A methionine on a helix of the target, a bacterial thiamine-binding protein domain-containing protein, offers a flexible, oily side chain amid charged neighbours. The binder facing it is an antibody Fv. Everything said here about structures and binding comes from computation, not measurement.

Target: MPIFDISVSPLGTGSTSVSRYVRAAFEVIKKSGLKYTLSPMGTCLQGDWDKIFATIKQIHDTLADMGCGRLVTSIRIDDRRDKEQPMQAKVERVLGQK

Starting binder: VH: QVQLQESGPGLVAPSQSLSITCTVSGFELDDHFVNWVRQPPGKGLEWLGMILFEGFTSYNSALKSRLSISKDNSKSQVFLKMNSLHTDDTARYYCARMHYGSFAYWGQGTTLTVSS VL: DIVLTQSPASLSASVGETVTITCRASGNLNGVLAWYQQKQGKSPQLLVYYASKLADGVPSRFSGSGSGTQYSLKINSLQPEDFGSYYCQHKYEGTTTFGGGTKLEIK

Structure prediction before any mutation:
Amino acid sequence: MPIFDISVSPLGTGSTSVSRYVRAAFEVIKKSGLKYTLSPMGTCLQGDWDKIFATIKQIHDTLADMGCGRLVTSIRIDDRRDKEQPMQAKVERVLGQK
Amino acid sequence: QVQLQESGPGLVAPSQSLSITCTVSGFELDDHFVNWVRQPPGKGLEWLGMILFEGFTSYNSALKSRLSISKDNSKSQVFLKMNSLHTDDTARYYCARMHYGSFAYWGQGTTLTVSS
Amino acid sequence: DIVLTQSPASLSASVGETVTITCRASGNLNGVLAWYQQKQGKSPQLLVYYASKLADGVPSRFSGSGSGTQYSLKINSLQPEDFGSYYCQHKYEGTTTFGGGTKLEIK
């Protein structure tokens, strides 16, 4: 299962609108059923390729229908096919935890 | 298939309150904004408001002091409440599903008459 | 708030003619404009979204165009089923606005 690190940035909005957009994007992620971890800079998702991209598109469609005229999304993918590695196991290895 | 259907009281006296229900099928209420639009007899369309999640509502600024939109996901229902009714609120009331900033799916509408 | 002004308010035309309805905005719409057809006693039906994209099932004789503050709906070779009312619509900062409408009548 791939790991996606995504960051969705609304552009050209007022400061009060940004918090509403961020909250709506999180609700879409929660409803998706994907495994997720929030961070200050974005969200890590793990799951099916098609479901993750559908969720990203749903975030864009939802924020646009809320009135957001411009979104920039960055996506980083760790597509490991030589073994299965859950997001939590990757974090535990970096921290040296067993 | 996507369907929306409005139901309401039909006739209400001035100064009273209105509740109209939109029952939907073919989609989840948390996936798409549901909007309310009204049309007075012989006149144009007027947007009233929309809802997605709890707390994600928007209202027509001229009417927002009198409007409240809520939903019950378990019943697939969206509710429009309007207080302090006037005869000018006489109209056909529609619910519609938003996608790409537009409405491809509409209910048939329900007529509200505000009269003594 | 954005104001949408449609013209003409009413229009008479014959079957087979080509007509154009305009929608002017008080501010830039950035191409986010939809067109609807409404026949008497019926719900509105989406014709065009994002200024120029035809909704599913809409005949190709309908076309939308425009940018900025000025948008048009063109109907080539009018058919009997095309007369009724037409509305433009824009979504702006969480709110939605409709134009005043254009009534298309057959001569």

Numbering runs sequentially along each chain. Binder residues are marked heavy or light; unmarked residues, such as that methionine, M66, belong to the target. Each candidate is compared with the parent, the best design so far.

## Candidate 1

Q: Heavy F33 rests against D65 and M66, heavy H99 meets D61, and heavy Y100 grazes K57, D61 and D65. Is heavy F33→Y/H99→Y/Y100→I a predicted gain, loss or neutral change for binding?

A: A large predicted loss. The candidate cannot be placed reliably on the target, and no single mutation can be blamed.

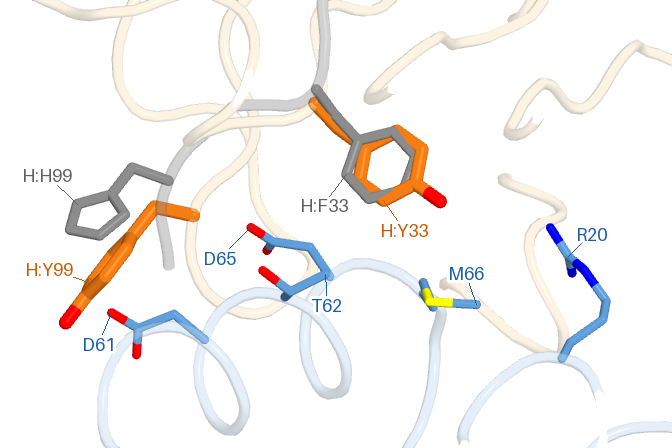
Heavy F33→Y/H99→Y near D61, D65 and M66, with old side chains gray, new ones orange and target residues blue. These views use one predicted model apiece and draw its polar contacts as dashes; only those that persist from model to model count as bonds in the text.

## Candidate 2

Q: Heavy F53 lies against E27. Is heavy F53→I expected to keep, gain or lose binding?

A: It is likely to lose a great deal, and its position becomes uncertain. Branched isoleucine may be a poor substitute for a flat ring lying along the helix.

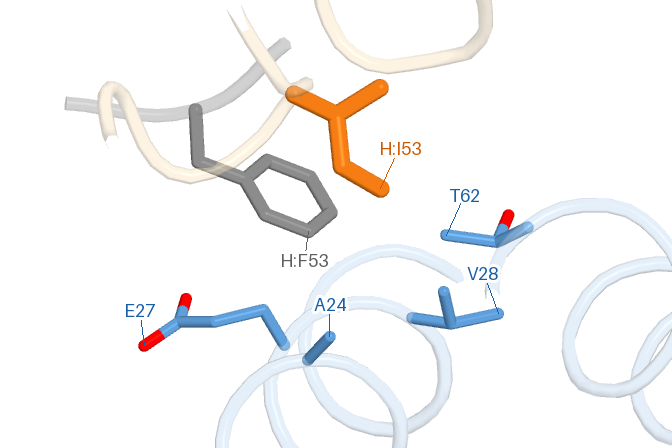
Heavy F53→I, laid onto the parent's pose, near A24, E27 and V28.

## Candidate 3

Q: Heavy D30 touches K31. Does heavy D30→E gain or lose predicted affinity?

A: It loses heavily in the prediction, with no dependable placement. The charge is unchanged, so the extra length may matter, but the contacts do not explain so large an effect.

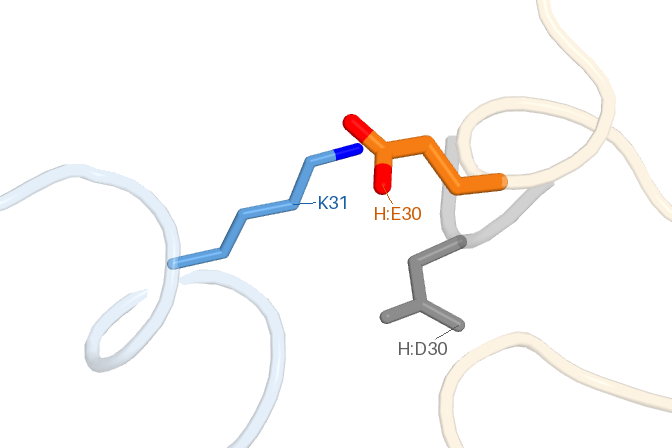
Heavy D30→E beside K31.

## Candidate 4

Q: Heavy G55 and heavy T57 brush R20, while the heavy G101 backbone hydrogen-bonds to D65. Is modelled binding impaired by heavy G55→D/T57→V/G101→L?

A: Yes, it is predicted to weaken, and no clear binding mode emerges. Replacing glycines can crowd an interface or strain a loop, though these mutations cannot be judged separately.

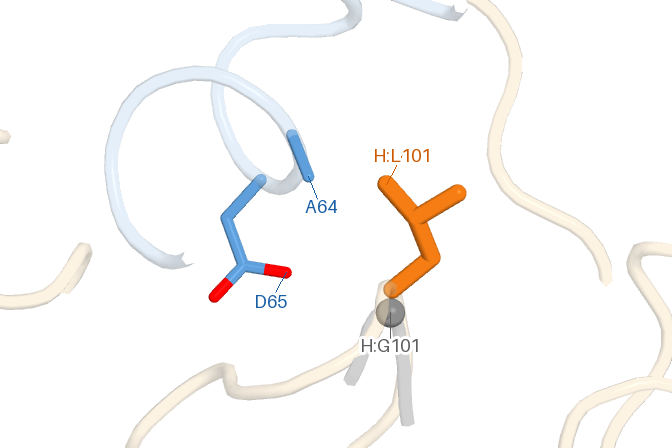
Heavy G101→L near A64 and D65.

## Candidate 5

Q: Heavy F33 covers D65 and M66. What is heavy F33→A likely to do to binding?

A: Likely diminish it. The placement is again unreliable, probably because a methyl group cannot cover the methionine as the ring does.

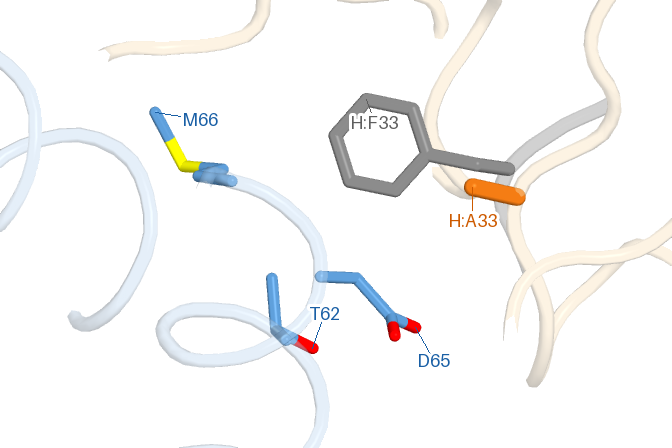
Heavy F33→A facing T62, D65 and M66.

## Candidate 6

Q: Heavy M98 sits against D65. What does heavy M98→T do to computed binding?

A: It greatly enhances predicted binding, and this candidate becomes the parent. Threonine still touches D65. Elsewhere, heavy F33 reaches T62, heavy F56 reaches R20 and heavy S58 hydrogen-bonds to R20, while light K91 leaves D65. The shorter, more polar side chain plausibly suits the aspartate and lets the surrounding loops settle closer.

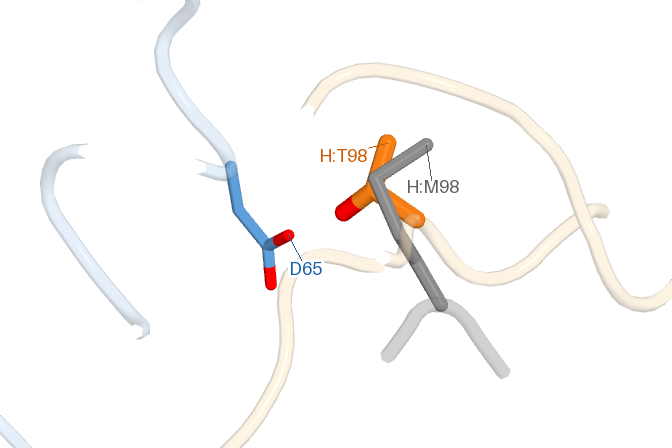
Heavy M98→T beside D65.

## Candidate 7

Q: Light E93 hydrogen-bonds to S17, touches Y21 and makes a backbone hydrogen bond with M66. How should light E93→G be labelled: predicted gain, loss or neutral?

A: Neutral in the prediction, so the parent stays. Glycine keeps the M66 bond and makes backbone hydrogen bonds to R20 and Y21, while heavy F56 loses R20. The new bonds may offset the missing side chain.

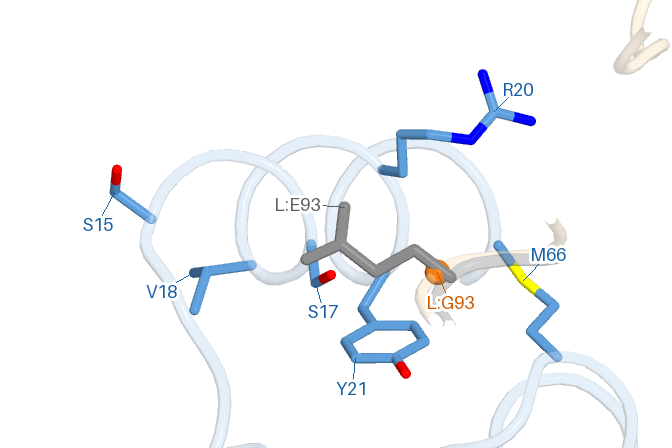
Light E93→G near S17, R20, Y21 and M66.

## Candidate 8

Q: Heavy F33 now contacts T62, D65 and M66; heavy F53 spans E27, V28 and K31; light E93 meets S17, Y21 and M66. Should we expect heavy F33→Y/F53→Y with light E93→N to keep, gain or lose binding?

A: Expect a large loss. Heavy Y33 retains its contacts, but heavy Y53 holds only E27. Light N93 trades S17 and Y21 for R20, keeping the M66 bond. Reduced coverage of the helix may contribute, though no mutation is tested alone.

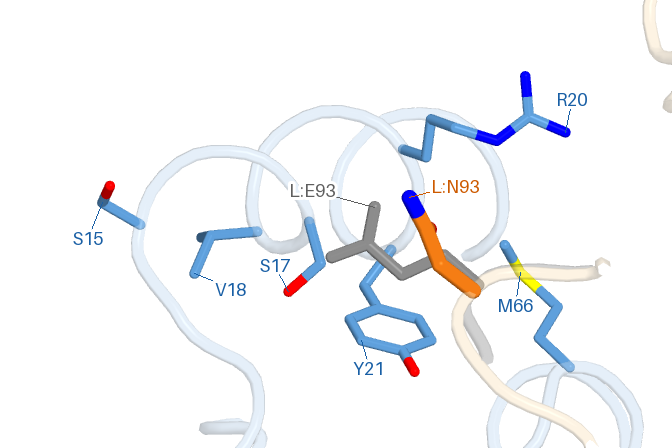
Light E93→N near S17, R20, Y21 and M66.

## Candidate 9

Q: Heavy T98 touches D65, heavy S102 has no lasting target contact, and light E93 bonds to S17 and M66. Does predicted affinity rise or fall with heavy T98→M/S102→T plus light E93→F?

A: It is predicted to fall sharply. Heavy M98 still meets D65, and heavy T102 stays clear of the target. Light F93 lies against T13, S17 and Y21 but loses both hydrogen bonds. Heavy F56 and heavy S58 release R20, and light K91 returns to D65. This largely reverses the contact changes of candidate 6, suggesting that the restored methionine is part of the cause.

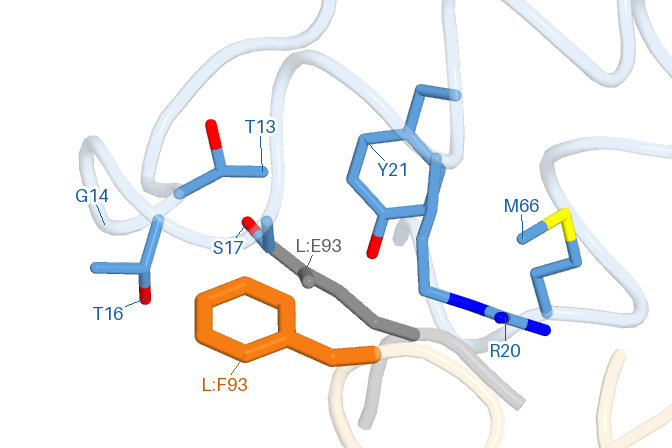
Light E93→F near T13, S17, Y21 and M66.

## Candidate 10

Q: Light G94 makes a backbone hydrogen bond with M66. Is computed binding impaired by light G94→W?

A: Yes, the prediction is weaker. Tryptophan keeps that bond and adds contact with S17, R20, Y21 and M66. However, heavy F33 loses T62, and the hydrogen bonds from heavy S58 to R20 and heavy G101 to A64 disappear. The bulky ring seems to gain local contact by displacing the heavy chain.

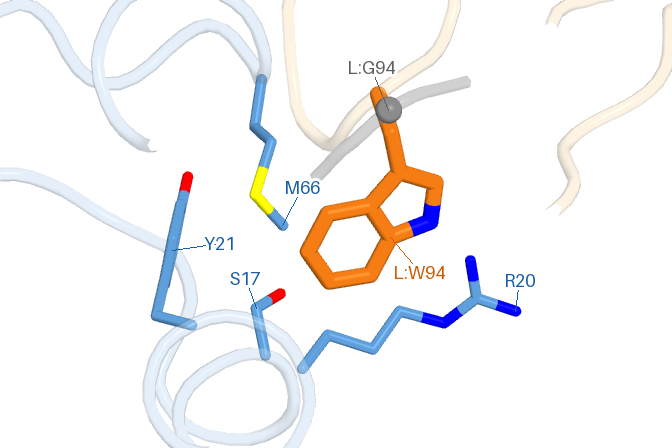
Light G94→W among S17, R20, Y21 and M66.

## Candidate 11

Q: Heavy H99 skims D65, the heavy G101 backbone bonds to A64 and D65, and light K91 touches M66 and G67. What is heavy H99→Q/G101→A with light K91→T likely to do to binding?

A: Likely enhance it, and this candidate becomes the parent. Heavy Q99 remains marginal. Heavy A101 loses the A64 bond but keeps the D65 bond and now nestles against that residue. Light T91 touches only M66. A methyl group may fill a small gap, and threonine may suit methionine better than charged lysine does, but the credit belongs to the set.

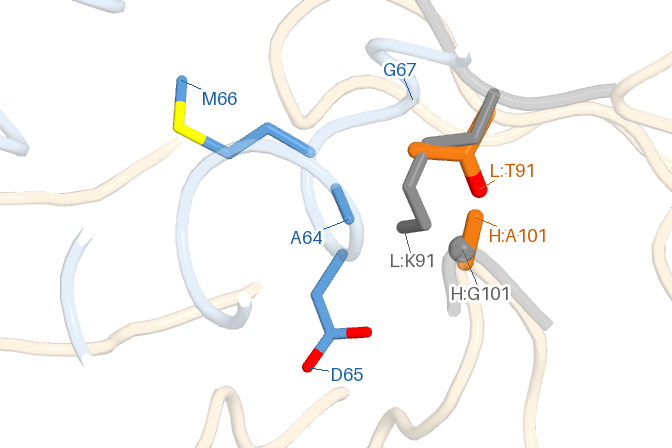
Light K91→T and heavy G101→A near A64, D65, M66 and G67.

## Candidate 12

Q: Light Y92 only grazes T13, G14, S15 and M66. What does light Y92→A do to modelled binding?

A: Predicted binding is essentially unchanged, and the parent stays. Alanine brushes Y21, M66 and G67, and the light E93 backbone gains a hydrogen bond to Y21. The ring apparently contributes little.

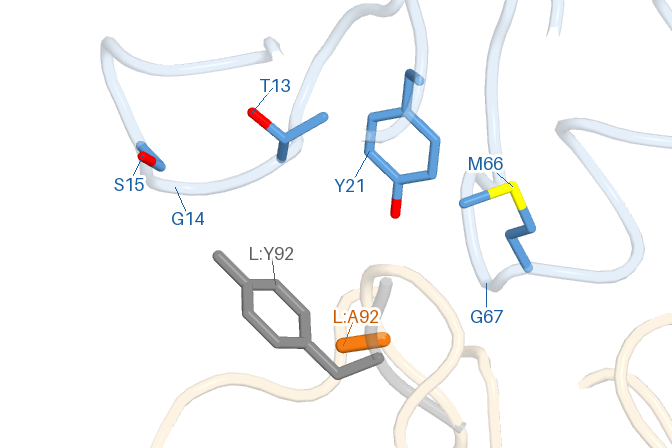
Light Y92→A near T13, G14, S15, Y21, M66 and G67.

## Candidate 13

Q: Heavy S58 hydrogen-bonds to R20. Is heavy S58→Y a computed gain, loss or neutral change?

A: About neutral as computed, so it is not carried forward. Tyrosine lies against R20 and M66 in place of the hydrogen bond. Heavy D30 leaves K31 and takes over the Q58 bond from heavy D31, heavy F56 shifts from R23 to E27, and light T91 reaches G67. These exchanges seem to balance.

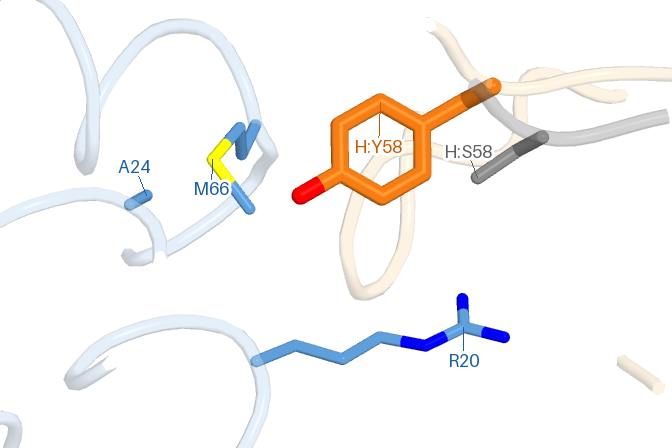
Heavy S58→Y near R20, A24 and M66.

## Candidate 14

Q: Heavy F53 spans E27, V28 and K31, light V32 touches G67, and light T91 meets M66. Is heavy F53→W with light V32→A/T91→V expected to keep, gain or lose binding?

A: It is likely to lose binding. Heavy W53 adds A24 and light V91 adds G67, but light A32 loses its hold on the target and heavy D30 leaves K31. The added contacts may not repay those lost, though the cause is not isolated.

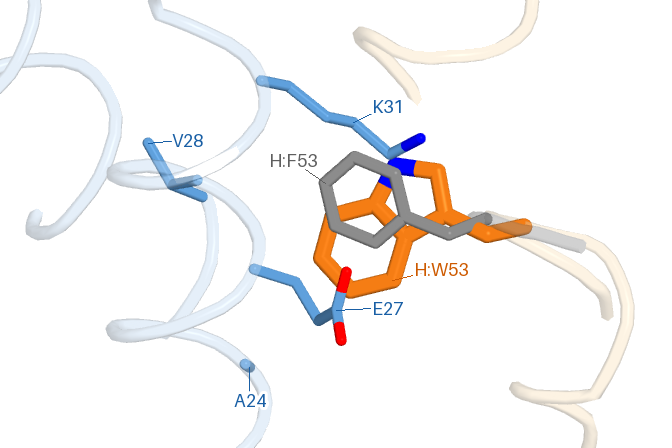
Heavy F53→W against A24, E27, V28 and K31.

## Candidate 15

Q: Heavy D30 touches K31, heavy A101 fits against D65, and light G94 bonds to the M66 backbone. Does heavy D30→N/A101→L with light G94→W gain or lose predicted affinity?

A: It suffers a large predicted loss and cannot be placed with confidence. Light W94 is unfavorable alone, and heavy L101 also appears in the weakened candidate 4, so crowding is a reasonable guess.

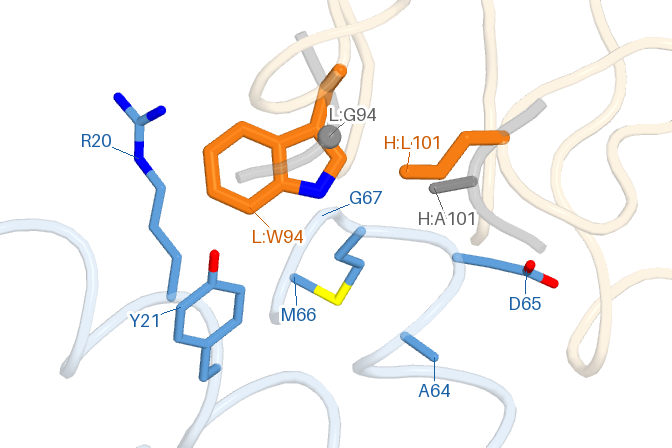
Heavy A101→L and light G94→W near R20, Y21, A64, D65, M66 and G67.

## The resulting design

Candidate 11 is the best overall, carrying heavy M98→T/H99→Q/G101→A and light K91→T. It is predicted to bind far better than the start, with a moderately confident interface.

Final binder: VH: QVQLQESGPGLVAPSQSLSITCTVSGFELDDHFVNWVRQPPGKGLEWLGMILFEGFTSYNSALKSRLSISKDNSKSQVFLKMNSLHTDDTARYYCARTQYASFAYWGQGTTLTVSS VL: DIVLTQSPASLSASVGETVTITCRASGNLNGVLAWYQQKQGKSPQLLVYYASKLADGVPSRFSGSGSGTQYSLKINSLQPEDFGSYYCQHTYEGTTTFGGGTKLEIK

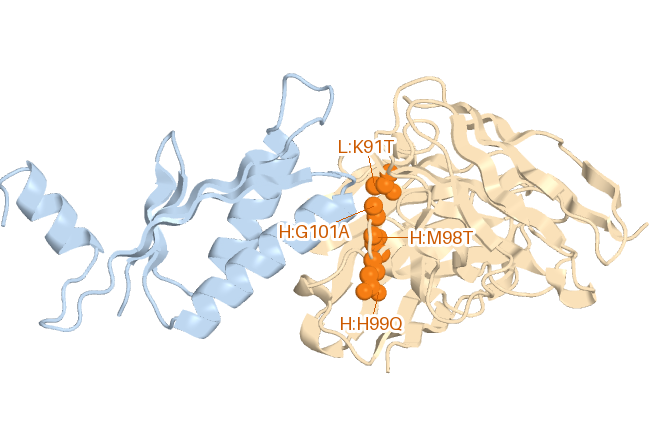
The whole final complex, with the target pale blue, the binder pale orange and side chains that differ from the start as orange spheres.

## What this target wants

The predictions favor an interface centred on D65 and M66. Phenylalanines at heavy 33 and heavy 56 cover the methionine, light T91 touches it, and light E93 and light G94 hydrogen-bond to its backbone. Beside D65 they favor small residues: threonine at heavy 98, the clearest single improvement, and alanine or glycine at heavy 101, whose backbone bonds to the aspartate.

Along the helix from R20 to K31, they favor phenylalanine at heavy 53 and a short acidic side chain at heavy 30, with heavy D31 forming a salt bridge to K31. There is more freedom at heavy 58 (serine or tyrosine), light 92 (tyrosine or alanine) and light 93 (glutamate or glycine).

They disfavor removing the ring at heavy 33 or heavy 53, lengthening heavy D30, and adding bulk at light 94 or, less certainly, heavy 101. Extra contact at one position seems to help only if the neighbouring loops keep their fit.